# Side-chain swaps in a nanobody against a RelE/ParE family toxin

The target is a type II toxin-antitoxin system RelE/ParE family toxin.

Target sequence: MGYSVRFTQYARNDLARLYDWLLQRAESGFTVVERALQAIRDGVTVLALAPLSCRKAVPADPFLRELVIGFGASGYVLLFEVESNQVVTVLAVRHQREDDYH

Starting nanobody, numbered sequentially along the chain: EVQLVESGGRLVRTGGSLRLSCAASGFISGIISVGWFRQAPGKEREVVAAINIINGKTWHADFVKGRFTISRDNAKNTVYLQMNSLKPEDTAVYYCAALVLRLGRSNELLFYWGQGTQVTVSS

Backbone model:
Amino acid sequence: MGYSVRFTQYARNDLARLYDWLLQRAESGFTVVERALQAIRDGVTVLALAPLSCRKAVPADPFLRELVIGFGASGYVLLFEVESNQVVTVLAVRHQREDDYH
Amino acid sequence: EVQLVESGGRLVRTGGSLRLSCAASGFISGIISVGWFRQAPGKEREVVAAINIINGKTWHADFVKGRFTISRDNAKNTVYLQMNSLKPEDTAVYYCAALVLRLGRSNELLFYWGQGTQVTVSS
């Protein structure tokens, strides 16, 4: 029995921005973009199967969680909320090192 | 299901102009980005331009900047690529593609391709 995974409009916009970022850096073709999207799809599958196995985003809220998705030298983070025994809502999507300005 | 149909590819002379169209149908409410891609014989498919359907922002690859412009017509669910100052190096099959988020019981992040339209730029 799996969870239904939903995305807020803000998370949908984050996906669109992440996709735009990937396209801008795809110097050697579209293949790396496809692999990054597959990594994100695999992460959504983890949320559908075992969202409570993911780390807490803040200590005080056991239902606000993060999934870290490894991809090459960087990765992605899905911030999500477990709303019920059957529903997960993704609130944001970001690069793992988005606040790193080097 | 999302269906994408490209049109407008043809033979043009160097320096000419051409406008490609990408008409979307089906589950269009799930589309979050649309892009134009191209593939020349013996080369990998490369991104030309993209438009964020949610916020309207556009992006163009450096090799086409100033010559190609992506745009959309929301009333017709159509994305365009205006191609000016065409060069023989622009000869390729041009593809429209959409990144789609399907909401509901199964959340999927799916990428749909059109069939492609041939652009040939002669010297």

All structures and outcomes here are computed, and none has been confirmed by experiment.

## The three CDR loops

Does the L99V, L103V variant bind better or worse than its parent sequence, the starting nanobody?

Result: Far worse; predicted binding drops sharply. In the parent's CDR3, Leu99 rests against target Tyr19 and Leu37, and Leu103 against target Phe7. The variant cannot be placed reliably on the target. Valine is shorter and may fail to reach these partners, though the two swaps are not separated.

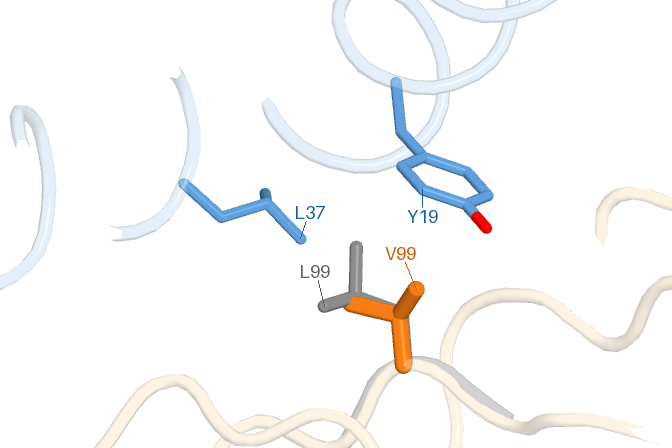
L99V beside target Tyr19 and Leu37, with the old side chain gray, the new one orange and target residues blue. Here and below, any dashes link polar atoms that lie close in one sampled model; the text goes by what most predictions agree on, which may be fewer bonds.

Do G30Y, S33M and N107F weaken binding?

Result: Yes, they are predicted to. The parent's Gly30 grazes target Arg12, Ser33 meets target Tyr19, and Asn107 hydrogen-bonds to the backbone of target Val5. All three replacements are bulkier, so crowding is plausible, but there is no dependable model of the complex to show it.

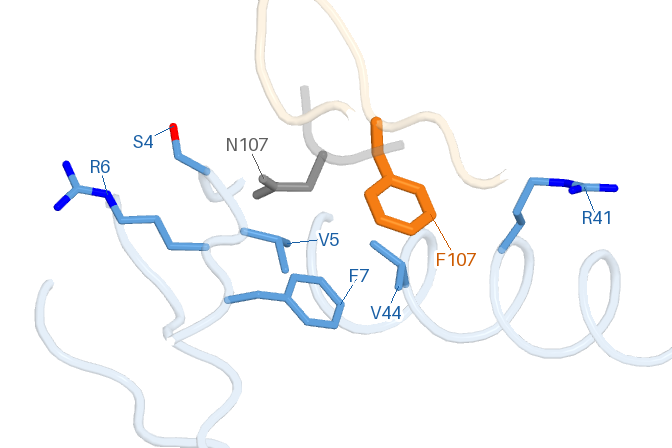
N107F among target Val5, Phe7, Arg41 and Val44.

Is binding enhanced by the S33T, I54N, G104K variant?

Result: No, predicted binding is greatly diminished. The parent's Ile54 lies against target Arg12 and Asn13, and Gly104 skims target Val5. The variant's placement is uncertain. Losing hydrophobic surface at 54, losing glycine's flexibility or adding a branch beside target Tyr19 could each contribute.

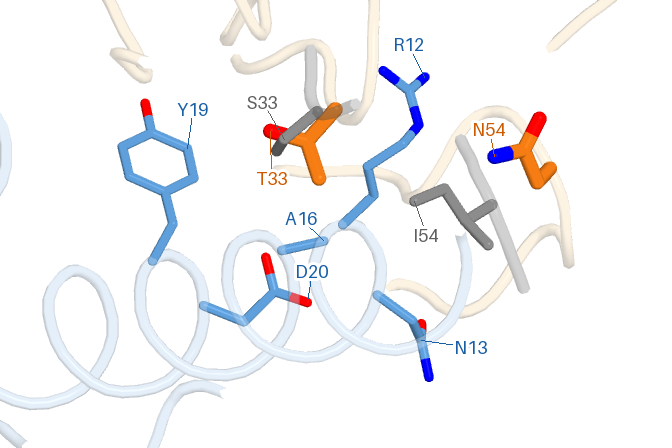
I54N and S33T, overlaid on the parent's pose, near target Arg12, Asn13 and Tyr19.

Would L109Y alone bind better or worse than the parent sequence?

Result: Worse; computed binding drops. Binder Leu109 nestles among target Leu15, Ile40 and Arg41, with a backbone hydrogen bond to that arginine. No trustworthy pose emerges with tyrosine, whose large, polar-tipped ring probably suits this patch less than a compact aliphatic group does.

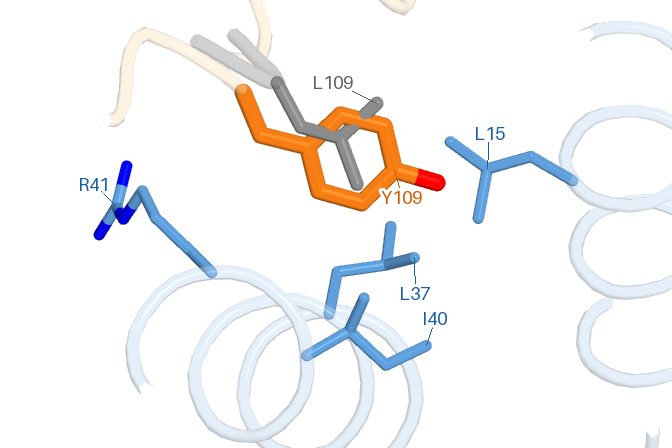
L109Y with target Leu15, Leu37, Ile40 and Arg41.

Do S33D, I54L and L99G weaken binding?

Result: Yes, severely, in the prediction. Glycine removes the side chain that meets target Tyr19 and Leu37, aspartate brings a negative charge near target Asp20, and leucine reshapes the contact with target Arg12 and Asn13. Any of these might be costly, and the new contacts are unresolved.

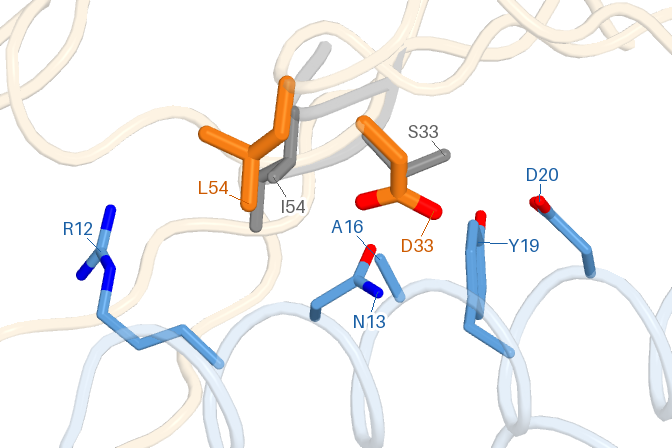
I54L and S33D, overlaid on the parent's pose, near target Arg12, Asn13, Tyr19 and Asp20.

Is binding enhanced by G30D with S33I?

Result: No, it is expected to be much diminished. The parent has small residues beside target Arg12 and Tyr19, and with larger ones the nanobody finds no clear position. Every variant replacing binder Ser33 has lost ground, which suggests limited room there, although each carries other swaps too.

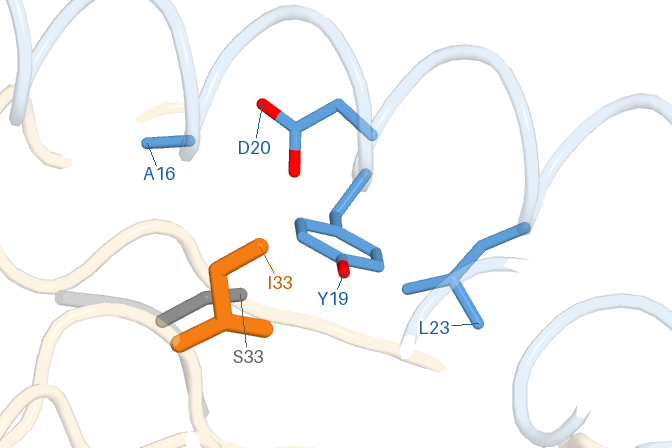
S33I beside target Ala16, Tyr19, Asp20 and Leu23.

Does the I32F, I54V, L103Y variant bind better or worse than the parent sequence?

Result: Far worse; modelled binding falls steeply. The parent's Ile32 sits against target Leu15 and Ala16. Aromatic rings may fit poorly there or beside target Phe7, while valine shortens the reach toward target Arg12 and Asn13. Without a reliable structure, the cause stays open.

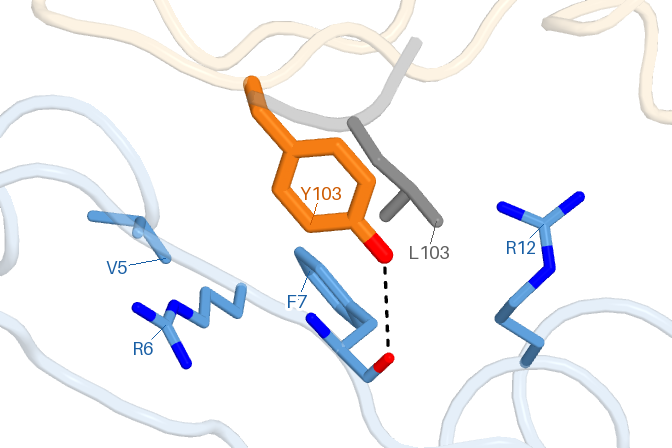
L103Y near target Val5, Arg6, Phe7 and Arg12.

Do N52Y, W59T and L99M weaken binding?

Result: Yes, the predicted loss is large. The parent's Trp59 covers target Leu23 and Gln24, which threonine could hardly match. Tyrosine adds bulk near target Ala16, and methionine puts a more flexible chain beside target Tyr19. The variant's pose is doubtful, and no single swap can be blamed.

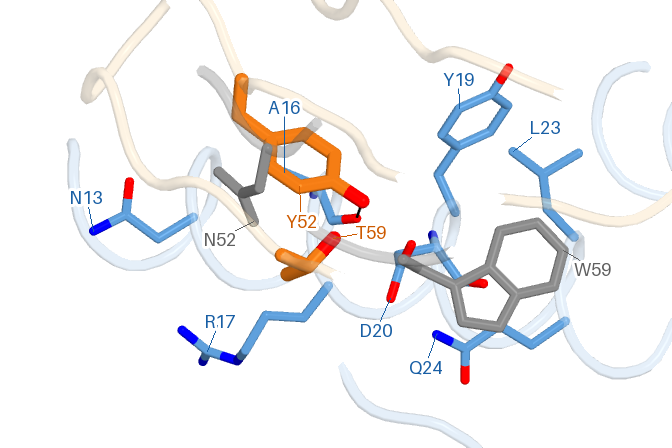
N52Y and W59T along target Ala16, Asp20, Leu23 and Gln24.

## The target helix from Gln9 to Gln24

Is binding enhanced by N52P?

Result: No, it is diminished in the prediction. Binder Asn52 brushes target Ala16, Arg17 and Asp20, whereas proline brushes only the alanine. Contacts gained elsewhere, binder Leu103 with target Val5 and binder Asn107 with target Val44, do not compensate. Proline may strain CDR2, and it cannot donate a hydrogen bond.

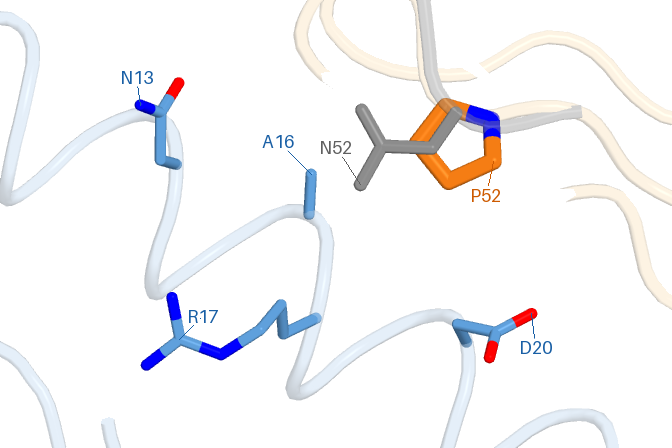
N52P facing target Asn13, Ala16, Arg17 and Asp20.

Would L99K bind better or worse than the parent sequence?

Result: Far worse; expected binding plunges. Binder Leu99 meets the ring of target Tyr19 and the hydrocarbon of target Leu37, and with lysine no convincing complex forms in the model. The likely cost is burying a charge against this hydrophobic surface.

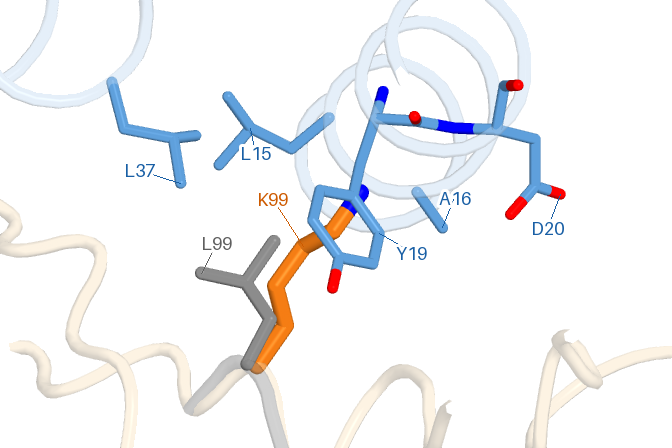
L99K, overlaid on the parent's pose, among target Leu15, Tyr19 and Leu37.

Does I54S weaken binding?

Result: Yes, computed binding is weaker. Serine hydrogen-bonds to target Asn13 but gives up isoleucine's packing against target Arg12 and Asn13. Elsewhere, binder Leu109 loses its packing with target Arg41, and binder Asn107 gains target Val44. Nonpolar coverage seems worth more here than a hydrogen bond. The starting nanobody remains the parent sequence.

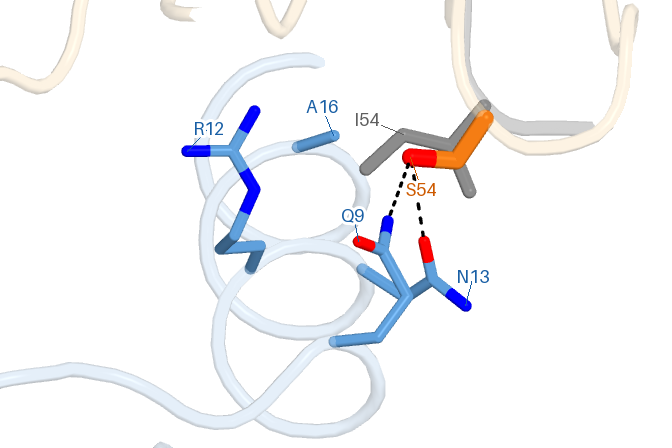
I54S near target Gln9, Arg12, Asn13 and Ala16.

## The target's first strand and the patch around Leu15

Is binding enhanced by the L103R, N107A variant?

Result: Yes, predicted binding is enhanced. Binder Arg103 gives up leucine's contact with target Phe7 and finds no lasting partner, but Ala107 now meets that ring and bonds backbone to backbone with target Val5. Binder Ser106 also hydrogen-bonds to that valine's backbone, while binder Leu109 loses target Leu15. The small alanine may let CDR3 settle along the strand, although neither swap is tested alone. Both are carried forward.

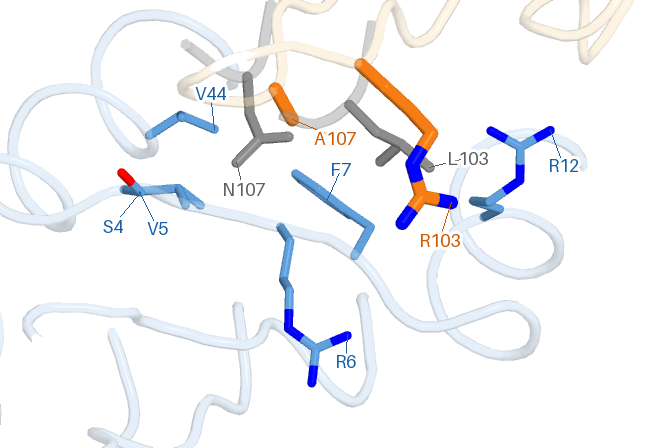
N107A and L103R beside target Val5, Phe7, Arg12 and Val44.

Does I32L bind better or worse than this new parent sequence?

Result: Better; modelled binding improves. Binder Ile32 touches target Leu15 and Ala16, while leucine touches target Arg12 and Leu15. The two side chains match in size and hydrophobicity, so moving the branch farther from the backbone probably gives a better fit to the helix. I32L joins the parent sequence.

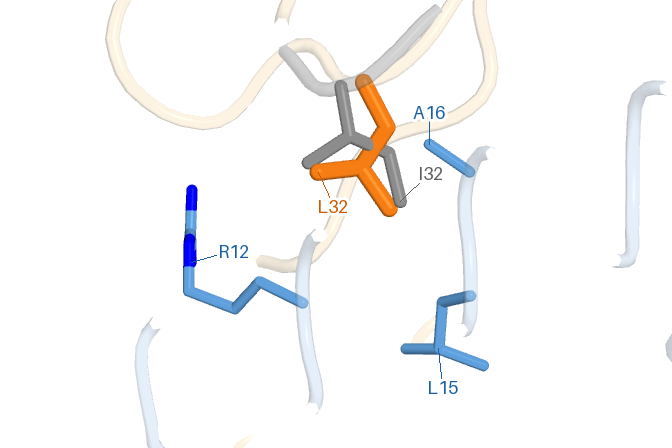
I32L against target Arg12, Leu15 and Ala16.

Do L99F, S106V and L109I weaken binding?

Result: No, they are predicted to strengthen it. Binder Phe99 and Ile109 keep their predecessors' contacts, and each adds target Leu15. Binder Val106 trades serine's hydrogen bond for packing against target Val5 and Ala48. Binder Arg105 now lies against target Ser4 and bonds to the backbones of target Tyr3 and Val5, losing its backbone bond to the serine. Framework Arg45 also loses a backbone bond with target Phe30. Fuller hydrophobic packing and closer strand pairing may explain the gain, and all three swaps are kept as a set.

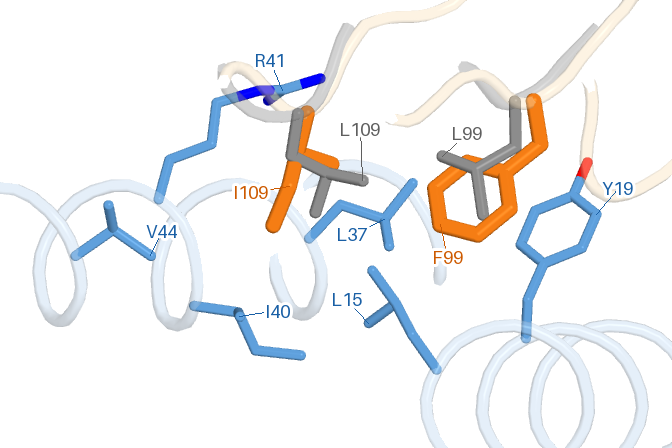
L109I and L99F among target Leu15, Tyr19, Leu37, Ile40 and Arg41.

Is binding enhanced by L32D with I109L?

Result: No, computed binding is sharply diminished. The parent's Leu32 and Ile109 both touch target Leu15, and the variant has no well-defined pose. Since earlier parents tolerate leucine at 109, the likelier cause is aspartate's charge against a hydrophobic surface.

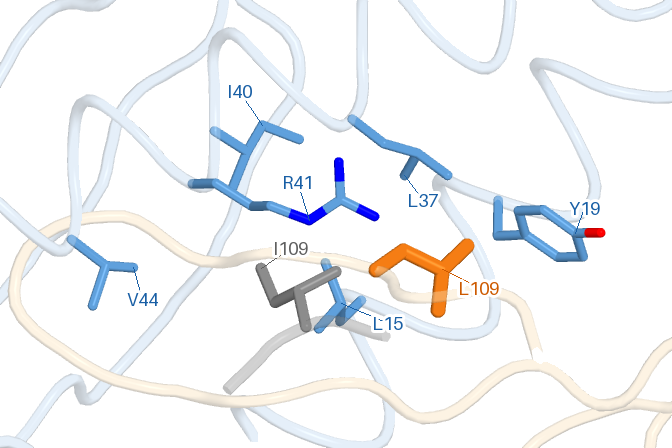
I109L, overlaid on the parent's pose, near target Leu15, Ile40 and Arg41.

Would R105H with I109Y bind better or worse than the parent sequence?

Result: Far worse; predicted binding drops heavily. Binder His105 keeps the backbone pairing with target Val5, but leans on target Tyr3 instead of hydrogen-bonding to it and loses target Ser4. Binder Tyr109 keeps isoleucine's partners, so the contacts hardly explain so large a loss. The earlier L109Y result suggests that the ring contributes.

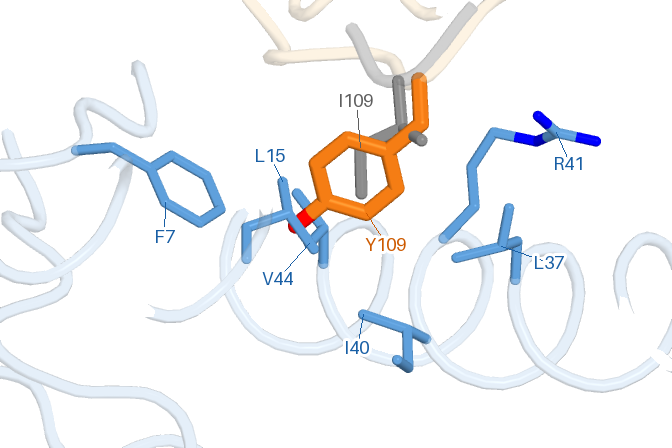
I109Y among target Phe7, Leu15, Ile40 and Arg41.

Do N55D, R105N and I109T weaken binding?

Result: Yes, greatly, according to the prediction. Binder Asp55 loses a faint contact with target Arg17, Asn105 only grazes target Val5, and Thr109 has no consistent partner. CDR3 appears to let go of both the strand and the hydrophobic patch, though each swap's share is unknown. The parent sequence stands.

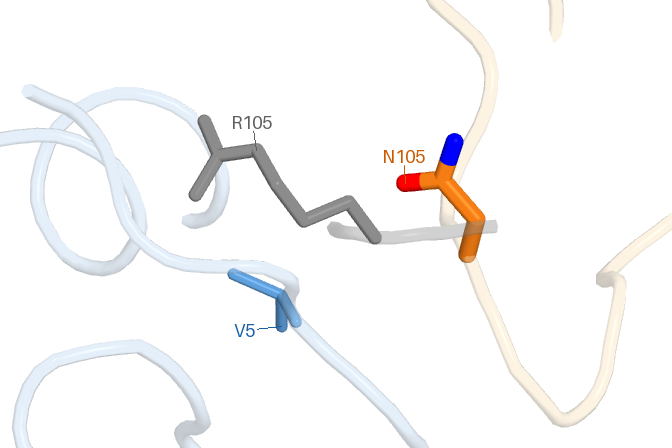
R105N beside target Val5, with the parent overlaid on the variant's pose.

## The whole interface

The best design carries I32L, L99F, L103R, S106V, N107A and L109I. It is predicted to bind far better than the starting nanobody, and its interface is modelled with confidence.

Final sequence: EVQLVESGGRLVRTGGSLRLSCAASGFISGILSVGWFRQAPGKEREVVAAINIINGKTWHADFVKGRFTISRDNAKNTVYLQMNSLKPEDTAVYYCAAFVLRRGRVAEILFYWGQGTQVTVSS

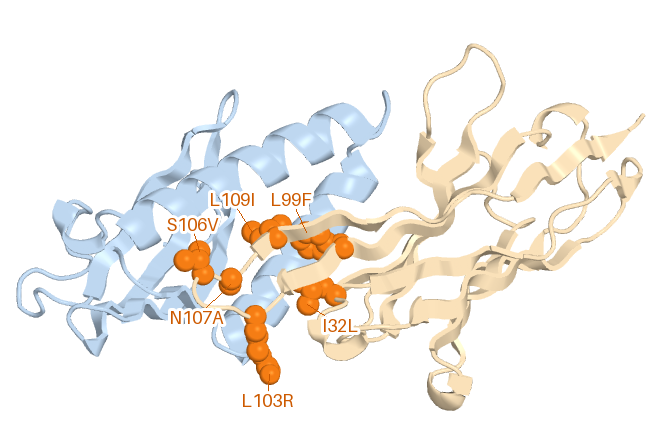
The final complex, with the target pale blue, the binder pale orange and side chains that differ from the start as orange spheres.

The predictions favor hydrophobic side chains around target Leu15, supplied by binder Leu32, Phe99, Leu101 and Ile109. Along the target's first strand, they favor backbone pairing with Val5 through binder Arg105 and a small Ala107, with nonpolar Val106 between them. Several of these preferences rest on grouped swaps.

In CDR2, they favor nonpolar Ile54 and polar Asn52, which hydrogen-bonds to target Asp20 in the final model. Binder Val47 and Trp59 cover target Leu23, and binder Phe37, Phe111 and Trp113 gather around target Phe30, though none of these is tested alone.

The swaps most clearly disfavored on the binder are lysine at 99, tyrosine at 109, proline at 52 and serine at 54. With less certainty, the predictions also argue against placing a charge at 32, enlarging Ser33, shrinking residue 99, making 109 polar or replacing Arg105.